The binder, a nanobody, covered a surface of loops and adjoining helices on a thioredoxin family protein from Sutterella, the sequence of which may represent a single domain. All structures and binding effects reported here were predicted by computation, and none was measured.

Target sequence: MSDSRAILELTRRIASGSPVFLFFSGSWCGACRAMKPLFLSAAKNHSARAEFAVADIEEATYLAADCGVSSLPAIVFFKGGEDVDMLAGRFAAGELEAFITRMLA

Starting nanobody: QVQLQESGGGLVQAGGSLRLSCAASGITIRDAIAAWYRQTPGKQRERIAIIYDPTNIDYVDSVKGRFTISRDDAKNTMYLQMNSLIPEDTAVYYCNLYRKYNDTYDFFWGRGTQVTVSS

In silico complex, binder last:
């Protein structure tokens, strides 16, 4: 099975240079389930300035490999068609907020 | 340092069999979620078989009944037995391990091994 159509469409928006925060997750990953609500809450506060999307690692395998993701959970920020930086592992809400602010500065 | 090395790929006629191996170093395969993926040109990598634990193994429909994923903890090696091969099975096959680290995961890929099924 290839990655979902939604992931392919997201890849096109990334390639166009749109700013995107992408949360890589796995259904079997406890920290992913715990961190996802923090990511989605931050998305509400910042959606005017960037796209926030969630990808299941089992569906987004090639994208994860292309941007060097080697752990879950991970948030990768894309801008100008390239991966810029990532926040990996568990994070506090303030840590996520600081990452988003730094990426969008 | 984790390294995964696939072997066992090659050219085989339709109806034939191959066994792929993935030897792991720097990681204990017993402690990992182990999977096989494959990729055909122009398409995205697809998970075809996964061992979450010894009692929880899953396959995609297209290989179910023909392919068997297994592991040998003593040899620290994962296998994919592929029977009744068809040309549509032609792909690069990758092994993949997810290592649990508290409640997070690290994951590792092999370099891939080519399987070509001729009609």
């Amino acid at each position: 099975m290839s990655d979902s159509r939604a992931i392919l469409e997201l890849t096109r928006r990334i390639a166009s240079g749109s700013p995107v925060f992408l949360f890589f997750s796995g259904s079997w990953c406890g920290a992913c389930r715990a961190m996802k609500p923090l990511f989605l809450s931050a998305a509400k506060n910042h959606s005017a300035r960037a796209e926030f999307a969630v990808a299941d690692i089992e569906e987004a395998t090639y994208l994860a490999a292309d941007c060097g993701v080697s752990s879950l959970p991970a948030i990768v920020f894309f801008k100008g068609g390239e991966d810029v930086d990532m926040l990996a592992g568990r994070f506090a809400a303030g840590e996520l907020e600081a990452f988003i602010t730094r990426m969008l500065a | 340092q984790v390294q995964l090395q696939e072997s066992g790929g090659g050219l085989v006629q339709a109806g034939g069999s191959l066994r792929l191996s993935c030897a792991a170093s720097g990681i204990t395969i017993r402690d990992a979620i182990a999977a096989w993926y494959r990729q055909t040109p122009g398409k995205q990598r697809e998970r075809i078989a996964i061992i979450y634990d010894p009692t929880n193994i899953d396959y995609v429909d297209s290989v179910k009944g023909r392919f068997t994923i297994s592991r040998d903890d003593a040899k620290n090696t994962m296998y994919l037995q592929m029977n009744s091969l068809i040309p549509e099975d032609t792909a690069v096959y990758y092994c993949n391990l997810y290592r649990k680290y508290n409640d997070t995961y690290d994951f590792f890929w092999g370099r891939g091994t080519q399987v070509t099924v001729s009609s």

Residues were numbered sequentially along each chain, without an antibody numbering scheme. The covered surface comprised the target's W28 to A31, a stretch from I57 to Y62, the loop from V69 to P73, and R90. The binder's CDR3 reached most of these segments, while its I33 in CDR1 and Y52 in CDR2 lay against target W28. From the framework, R47 formed a salt bridge with target E58, Y37 and W109 rested on target T61, and Q44 met target Y62. Each candidate was made from, and compared with, the best design up to that point, called the baseline.

## Candidate 1: D106->Y

The CDR3 mutation D106->Y gave a poorer predicted binder than the starting design. The aspartate had only grazed target S70 and S71. With a bulky, neutral ring in its place, the binder could not be positioned reliably on the target, so no new contacts could be assigned.

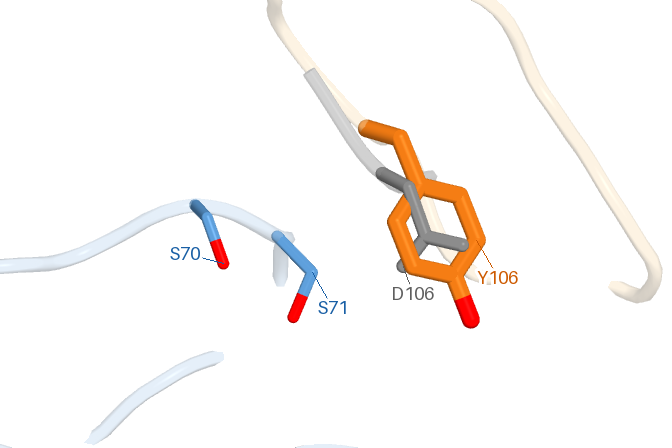
D106->Y is shown beside target S70 and S71, with the old side chain gray, the new one orange and target residues blue. These views use one predicted model apiece and draw its polar contacts as dashes; only those that persist from model to model count as bonds in the text.

## Candidate 2: D106->T

Predicted binding was weaker with D106->T. Threonine is close to aspartate in size but uncharged and branched, and the light contact with target S70 and S71 gave way to an uncertain complex. Excess bulk was therefore unlikely to be the whole difficulty at this position.

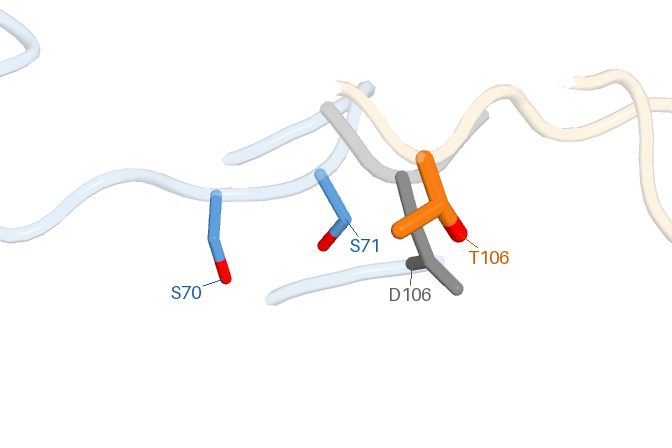
D106->T is shown with target S70 and S71.

## Candidate 3: D106->Q

D106->Q was inferior by the score, and the starting design remained the baseline. Glutamine retained polarity, yet the binder's placement was again unresolved. The aspartate's slight contact with target S70 and S71 did not explain these losses; its charge or an influence on CDR3 shape may have mattered.

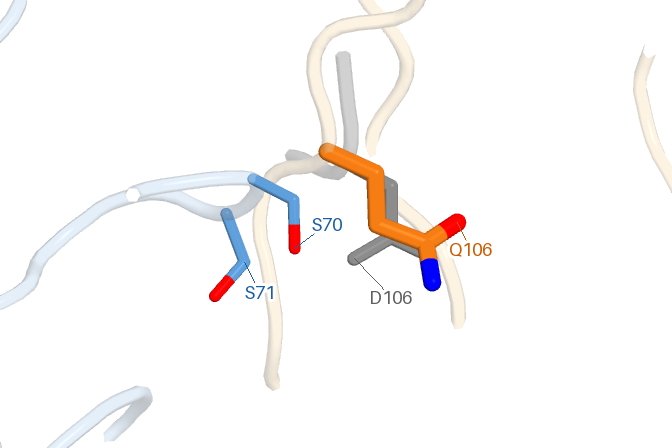
D106->Q is overlaid on the earlier design's pose, near target S70 and S71.

## Candidate 4: A34->I

A34->I, in CDR1, produced a much better predicted binder and became the baseline. Neither alanine nor isoleucine made lasting contact with the target, so direct contacts did not account for the gain. The larger hydrophobic side chain may have filled space within the nanobody and steadied the binding loops, including the neighbouring I33.

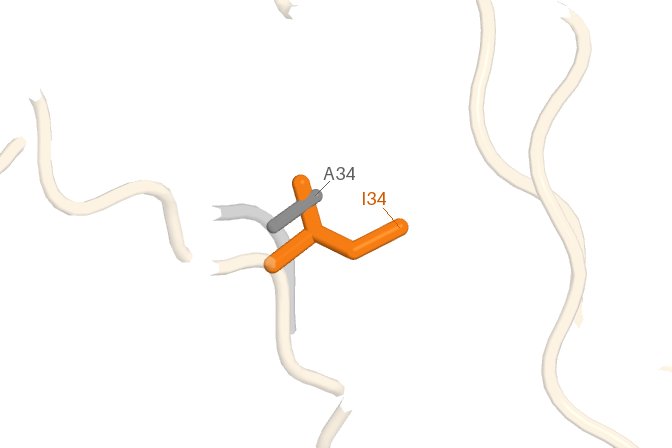
A34->I is shown with no target residue close enough to be drawn.

## Candidate 5: Y52->G and D106->A

Combining Y52->G in CDR2 with D106->A in CDR3 made predicted binding much weaker. In the baseline, the binder's Y52 lay against target W28 and E58 and hydrogen-bonded to the latter, while D106 brushed target S70 and S71. Glycine removed both ring and hydroxyl, and no dependable complex emerged. Because other changes at 106 had been unfavorable alone, the loss could not be assigned to Y52->G.

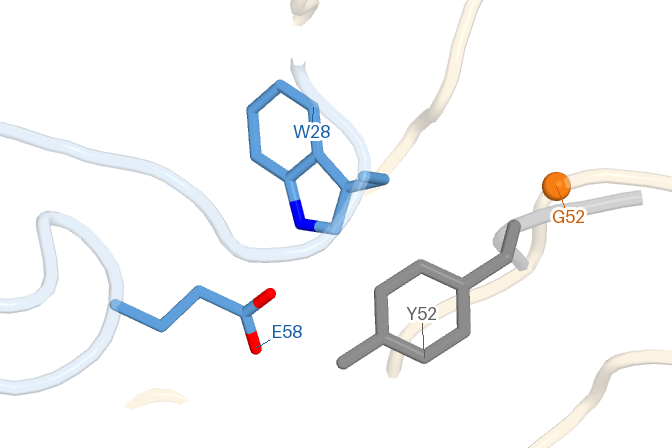
Y52->G is superimposed on the earlier design's pose, with target W28 and E58.

## Candidate 6: Y105->Q

The CDR3 mutation Y105->Q was far inferior by the score. The tyrosine had rested against target W28 and C29 and hydrogen-bonded to the W28 backbone, while its own backbone paired with that of target L72. The glutamine variant had no well-defined binding position. A flexible amide probably could not replace a rigid ring that both covers nonpolar surface and holds a hydroxyl in place.

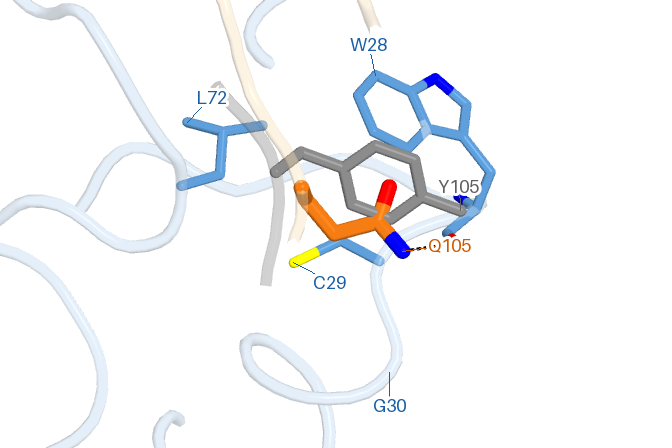
Y105->Q is shown among target W28, C29, G30 and L72.

## Candidate 7: D103->Y and Y105->A

Together, D103->Y and Y105->A in CDR3 yielded a much poorer predicted binder. The binder's D103 had lain against target G30 and A31, with a backbone hydrogen bond to A31 and a salt bridge to target R90. The pair removed the charge for that bridge as well as the ring beside target W28 and C29, and the complex became indeterminate. Either loss could have been responsible.

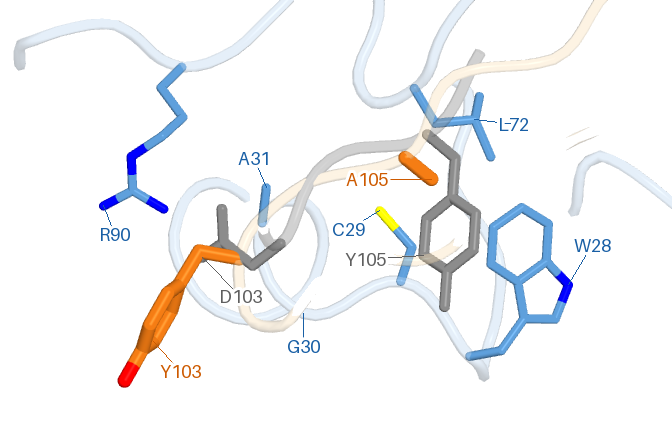
D103->Y and Y105->A are shown with target W28, C29, A31, L72 and R90.

## Candidate 8: Y105->F and F107->Y

Predicted binding fell sharply with the CDR3 pair Y105->F and F107->Y. The binder's F107 had contacted target I57 and V69 through L72, and formed a backbone hydrogen bond with target S70. The mutations removed the hydroxyl that presumably bonded to the target's W28 backbone and added one beside largely nonpolar side chains. Both were plausible costs, but the candidate could not be placed with confidence and their effects were not separated.

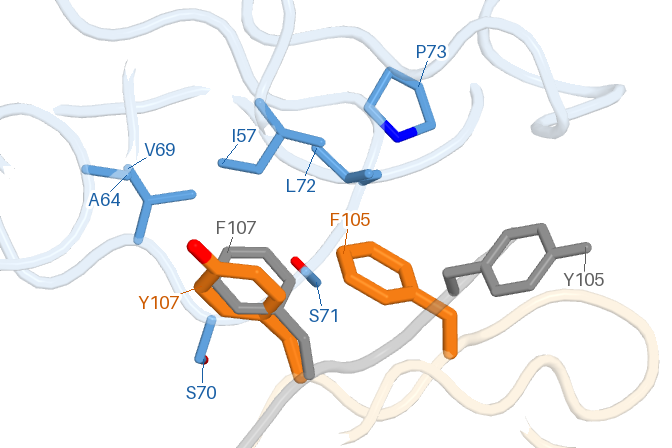
Y105->F and F107->Y are laid onto the earlier design's pose, near target I57, V69, S70, S71 and L72.

## Candidate 9: I50->K

I50->K, in CDR2, was far inferior to the baseline by the score. The isoleucine had made only marginal contact with target E58. Although lysine could in principle pair with that glutamate, no trustworthy arrangement of the two proteins was obtained. The old contact explained little, and the replacement may have disturbed hydrophobic packing within the binder.

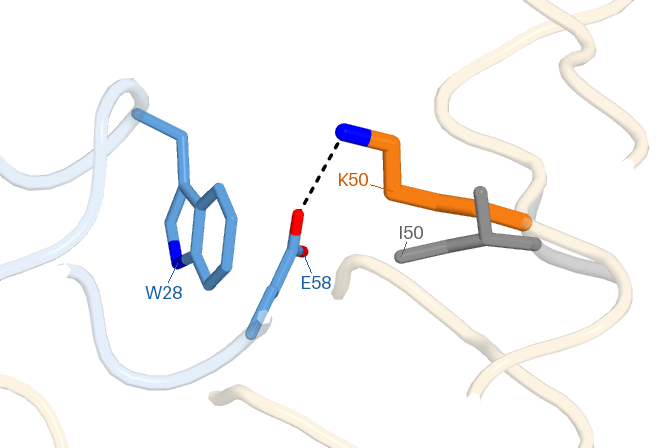
I50->K is shown near target W28 and E58.

## Candidate 10: I33->V and Y52->D

The candidate carrying I33->V in CDR1 and Y52->D in CDR2 was a much poorer predicted binder, with no clear placement on the target. Both original side chains had leaned on target W28. Valine shortened one, while aspartate replaced the other's ring and its hydrogen bond to target E58 with a negative charge. Thinner coverage of the tryptophan and repulsion from the glutamate were both possible causes.

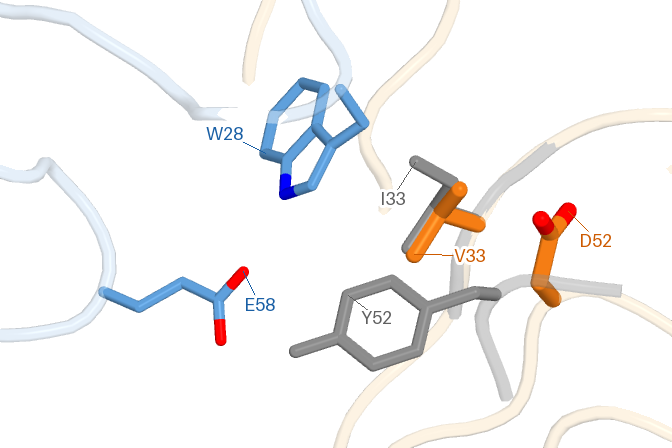
I33->V and Y52->D are overlaid on the earlier design's pose, with target W28 and E58.

## Candidate 11: I33->V and Y105->F

Pairing I33->V with Y105->F also left predicted binding much weaker. These conservative mutations each trimmed a side chain touching target W28, removing a methyl group from one and the hydrogen-bonding hydroxyl from the other. The complex was unresolved, suggesting a need for a close fit around the tryptophan, although neither mutation was tested alone.

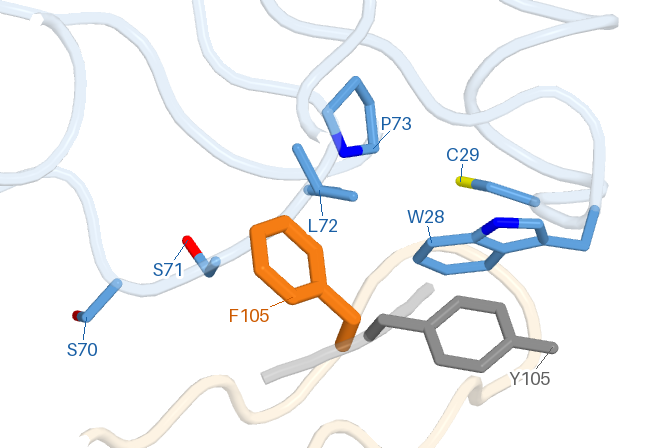
Y105->F is superimposed on the earlier design's pose, with target W28, C29 and the S70 to P73 segment.

## Candidate 12: I33->M and F107->E

By the score, I33->M with F107->E was far inferior. Methionine substituted a longer, more flexible chain for the isoleucine against target W28, and glutamate put a charge where phenylalanine had met target I57, V69 and L72. The binding position was left in doubt. Burying a carboxylate among nonpolar groups is generally costly, but the methionine may also have contributed.

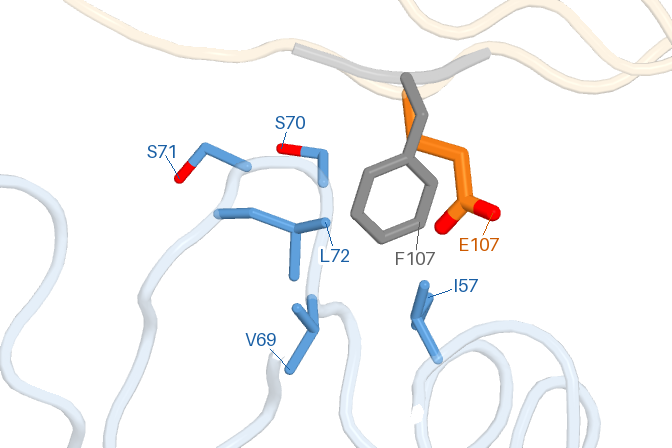
F107->E is laid onto the earlier design's pose, among target I57 and V69 to L72.

## Candidate 13: I50->V and T104->I

A much poorer predicted binder resulted from I50->V in CDR2 with T104->I in CDR3. The binder's I50 had skimmed target E58, and its T104 had sat against target A31. One side chain shrank, the other grew and lost its hydroxyl, and the complex could not be modelled reliably. These modest contacts did not explain so large a loss or identify which mutation caused it.

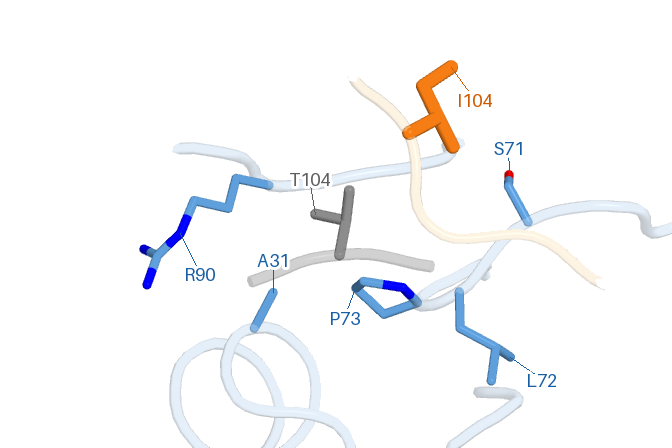
T104->I is overlaid on the earlier design's pose, near target A31, S71, L72, P73 and R90.

## Candidate 14: Y105->L

With Y105->L alone, predicted binding was much weaker and the binder's position was uncertain. Leucine preserved hydrophobicity but offered neither a flat ring against target W28 and C29 nor a side-chain hydrogen bond to the W28 backbone. Taken with the glutamine result, this suggested that the site depended on tyrosine's combination of shape and hydrogen bonding.

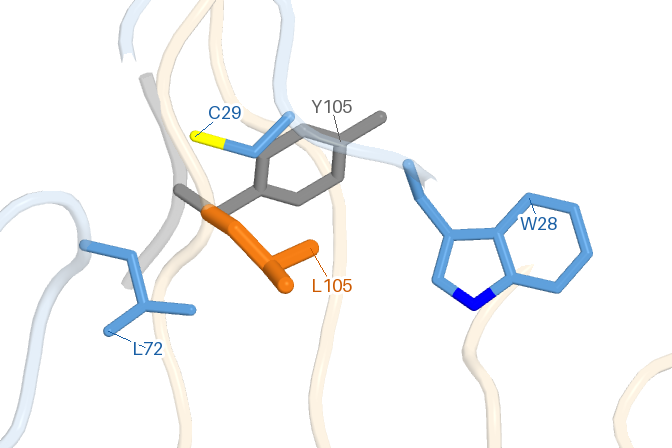
Y105->L is shown with target W28, C29 and L72.

## Candidate 15: F107->I

F107->I was superior by the score and joined A34->I in the baseline. Isoleucine kept the contacts with target I57, S70, S71 and L72, along with the backbone hydrogen bond to S70. Contact with target V69 disappeared, as did the packing of the binder's Q44 against target Y62. The gain thus came without added contacts; a compact, branched hydrophobic side chain may have fitted better or favored the extended backbone that pairs with the target loop.

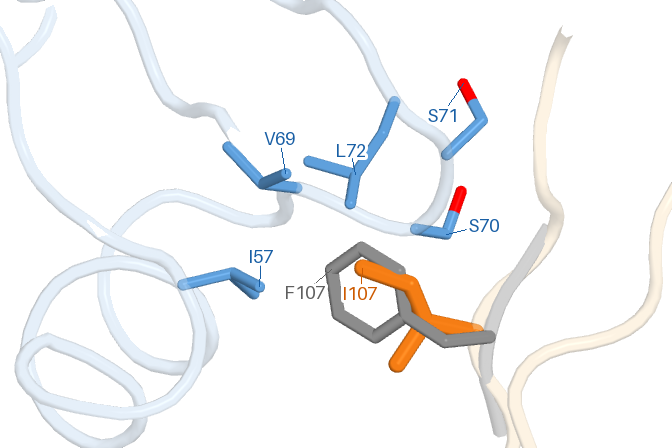
F107->I is shown among target I57, V69, S70, S71 and L72.

## Candidate 16: K100->E and Y101->R

The CDR3 mutations K100->E and Y101->R strengthened predicted binding, and both were carried into the baseline. Neither position touched the target consistently before or after, so the contacts offered no explanation. The rearranged charges may have stabilized the loop, but the contribution of each mutation was unknown.

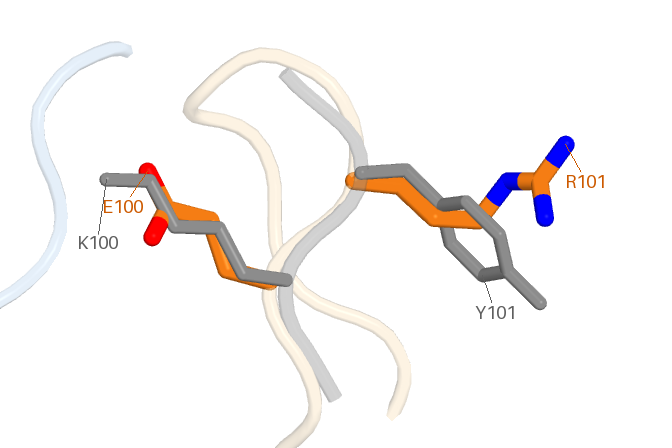
K100->E and Y101->R are shown with no target residue near enough to be drawn.

## Candidate 17: I107->S

I107->S gave a much poorer predicted binder, and the baseline was retained. Isoleucine had lain against target I57 and S70 through L72, whereas the serine variant had no reliable placement. Serine could in principle make the same backbone bond to target S70, so the loss probably reflected the missing nonpolar bulk. This reading was consistent with the paired candidates that had introduced a hydroxyl or a charge here.

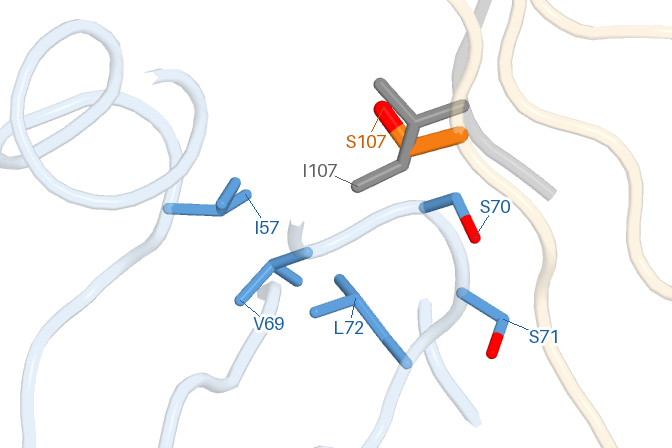
I107->S is shown with target I57 and V69 to L72.

## Final design and target preferences

Candidate 16 was the best design overall, carrying A34->I, K100->E, Y101->R and F107->I. It was a much better predicted binder than the starting nanobody, and its interface was modelled with confidence.

Final nanobody: QVQLQESGGGLVQAGGSLRLSCAASGITIRDAIIAWYRQTPGKQRERIAIIYDPTNIDYVDSVKGRFTISRDDAKNTMYLQMNSLIPEDTAVYYCNLYRERNDTYDIFWGRGTQVTVSS

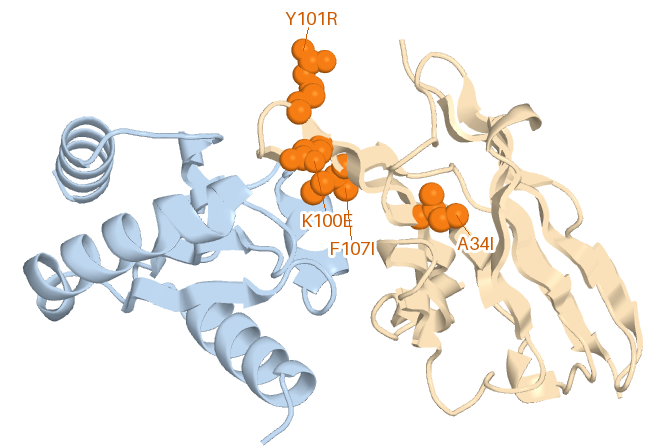
The whole final complex is shown with the target pale blue, the binder pale orange and the side chains that differ from the start as orange spheres.

The predictions favored a CDR3 that paired its backbone with target A31, S70 and L72. Its clearest side-chain preferences were tyrosine at binder position 105, against target W28 and C29, and a nonpolar residue at 107, against target I57 and L72, with isoleucine ahead of phenylalanine.

The favored design also surrounded target W28 with the binder's hydrophobic I33 and aromatic Y52 and Y98, met target E58 with R47 and Y52, and paired the acidic D103 with target R90. Its T104 rested on target A31, and its Y37 and W109 covered target T61. These roles were less firmly established, because the residues were either unchanged or mutated only in pairs.

Away from direct contact, the predictions favored isoleucine at binder position 34 and the E100 and R101 pair. They argued against replacing Y105, placing a small or polar side chain at 107, introducing lysine at 50, or exchanging D106 for the neutral residues tried, even though I50 and D106 lay only at the margin of the interface.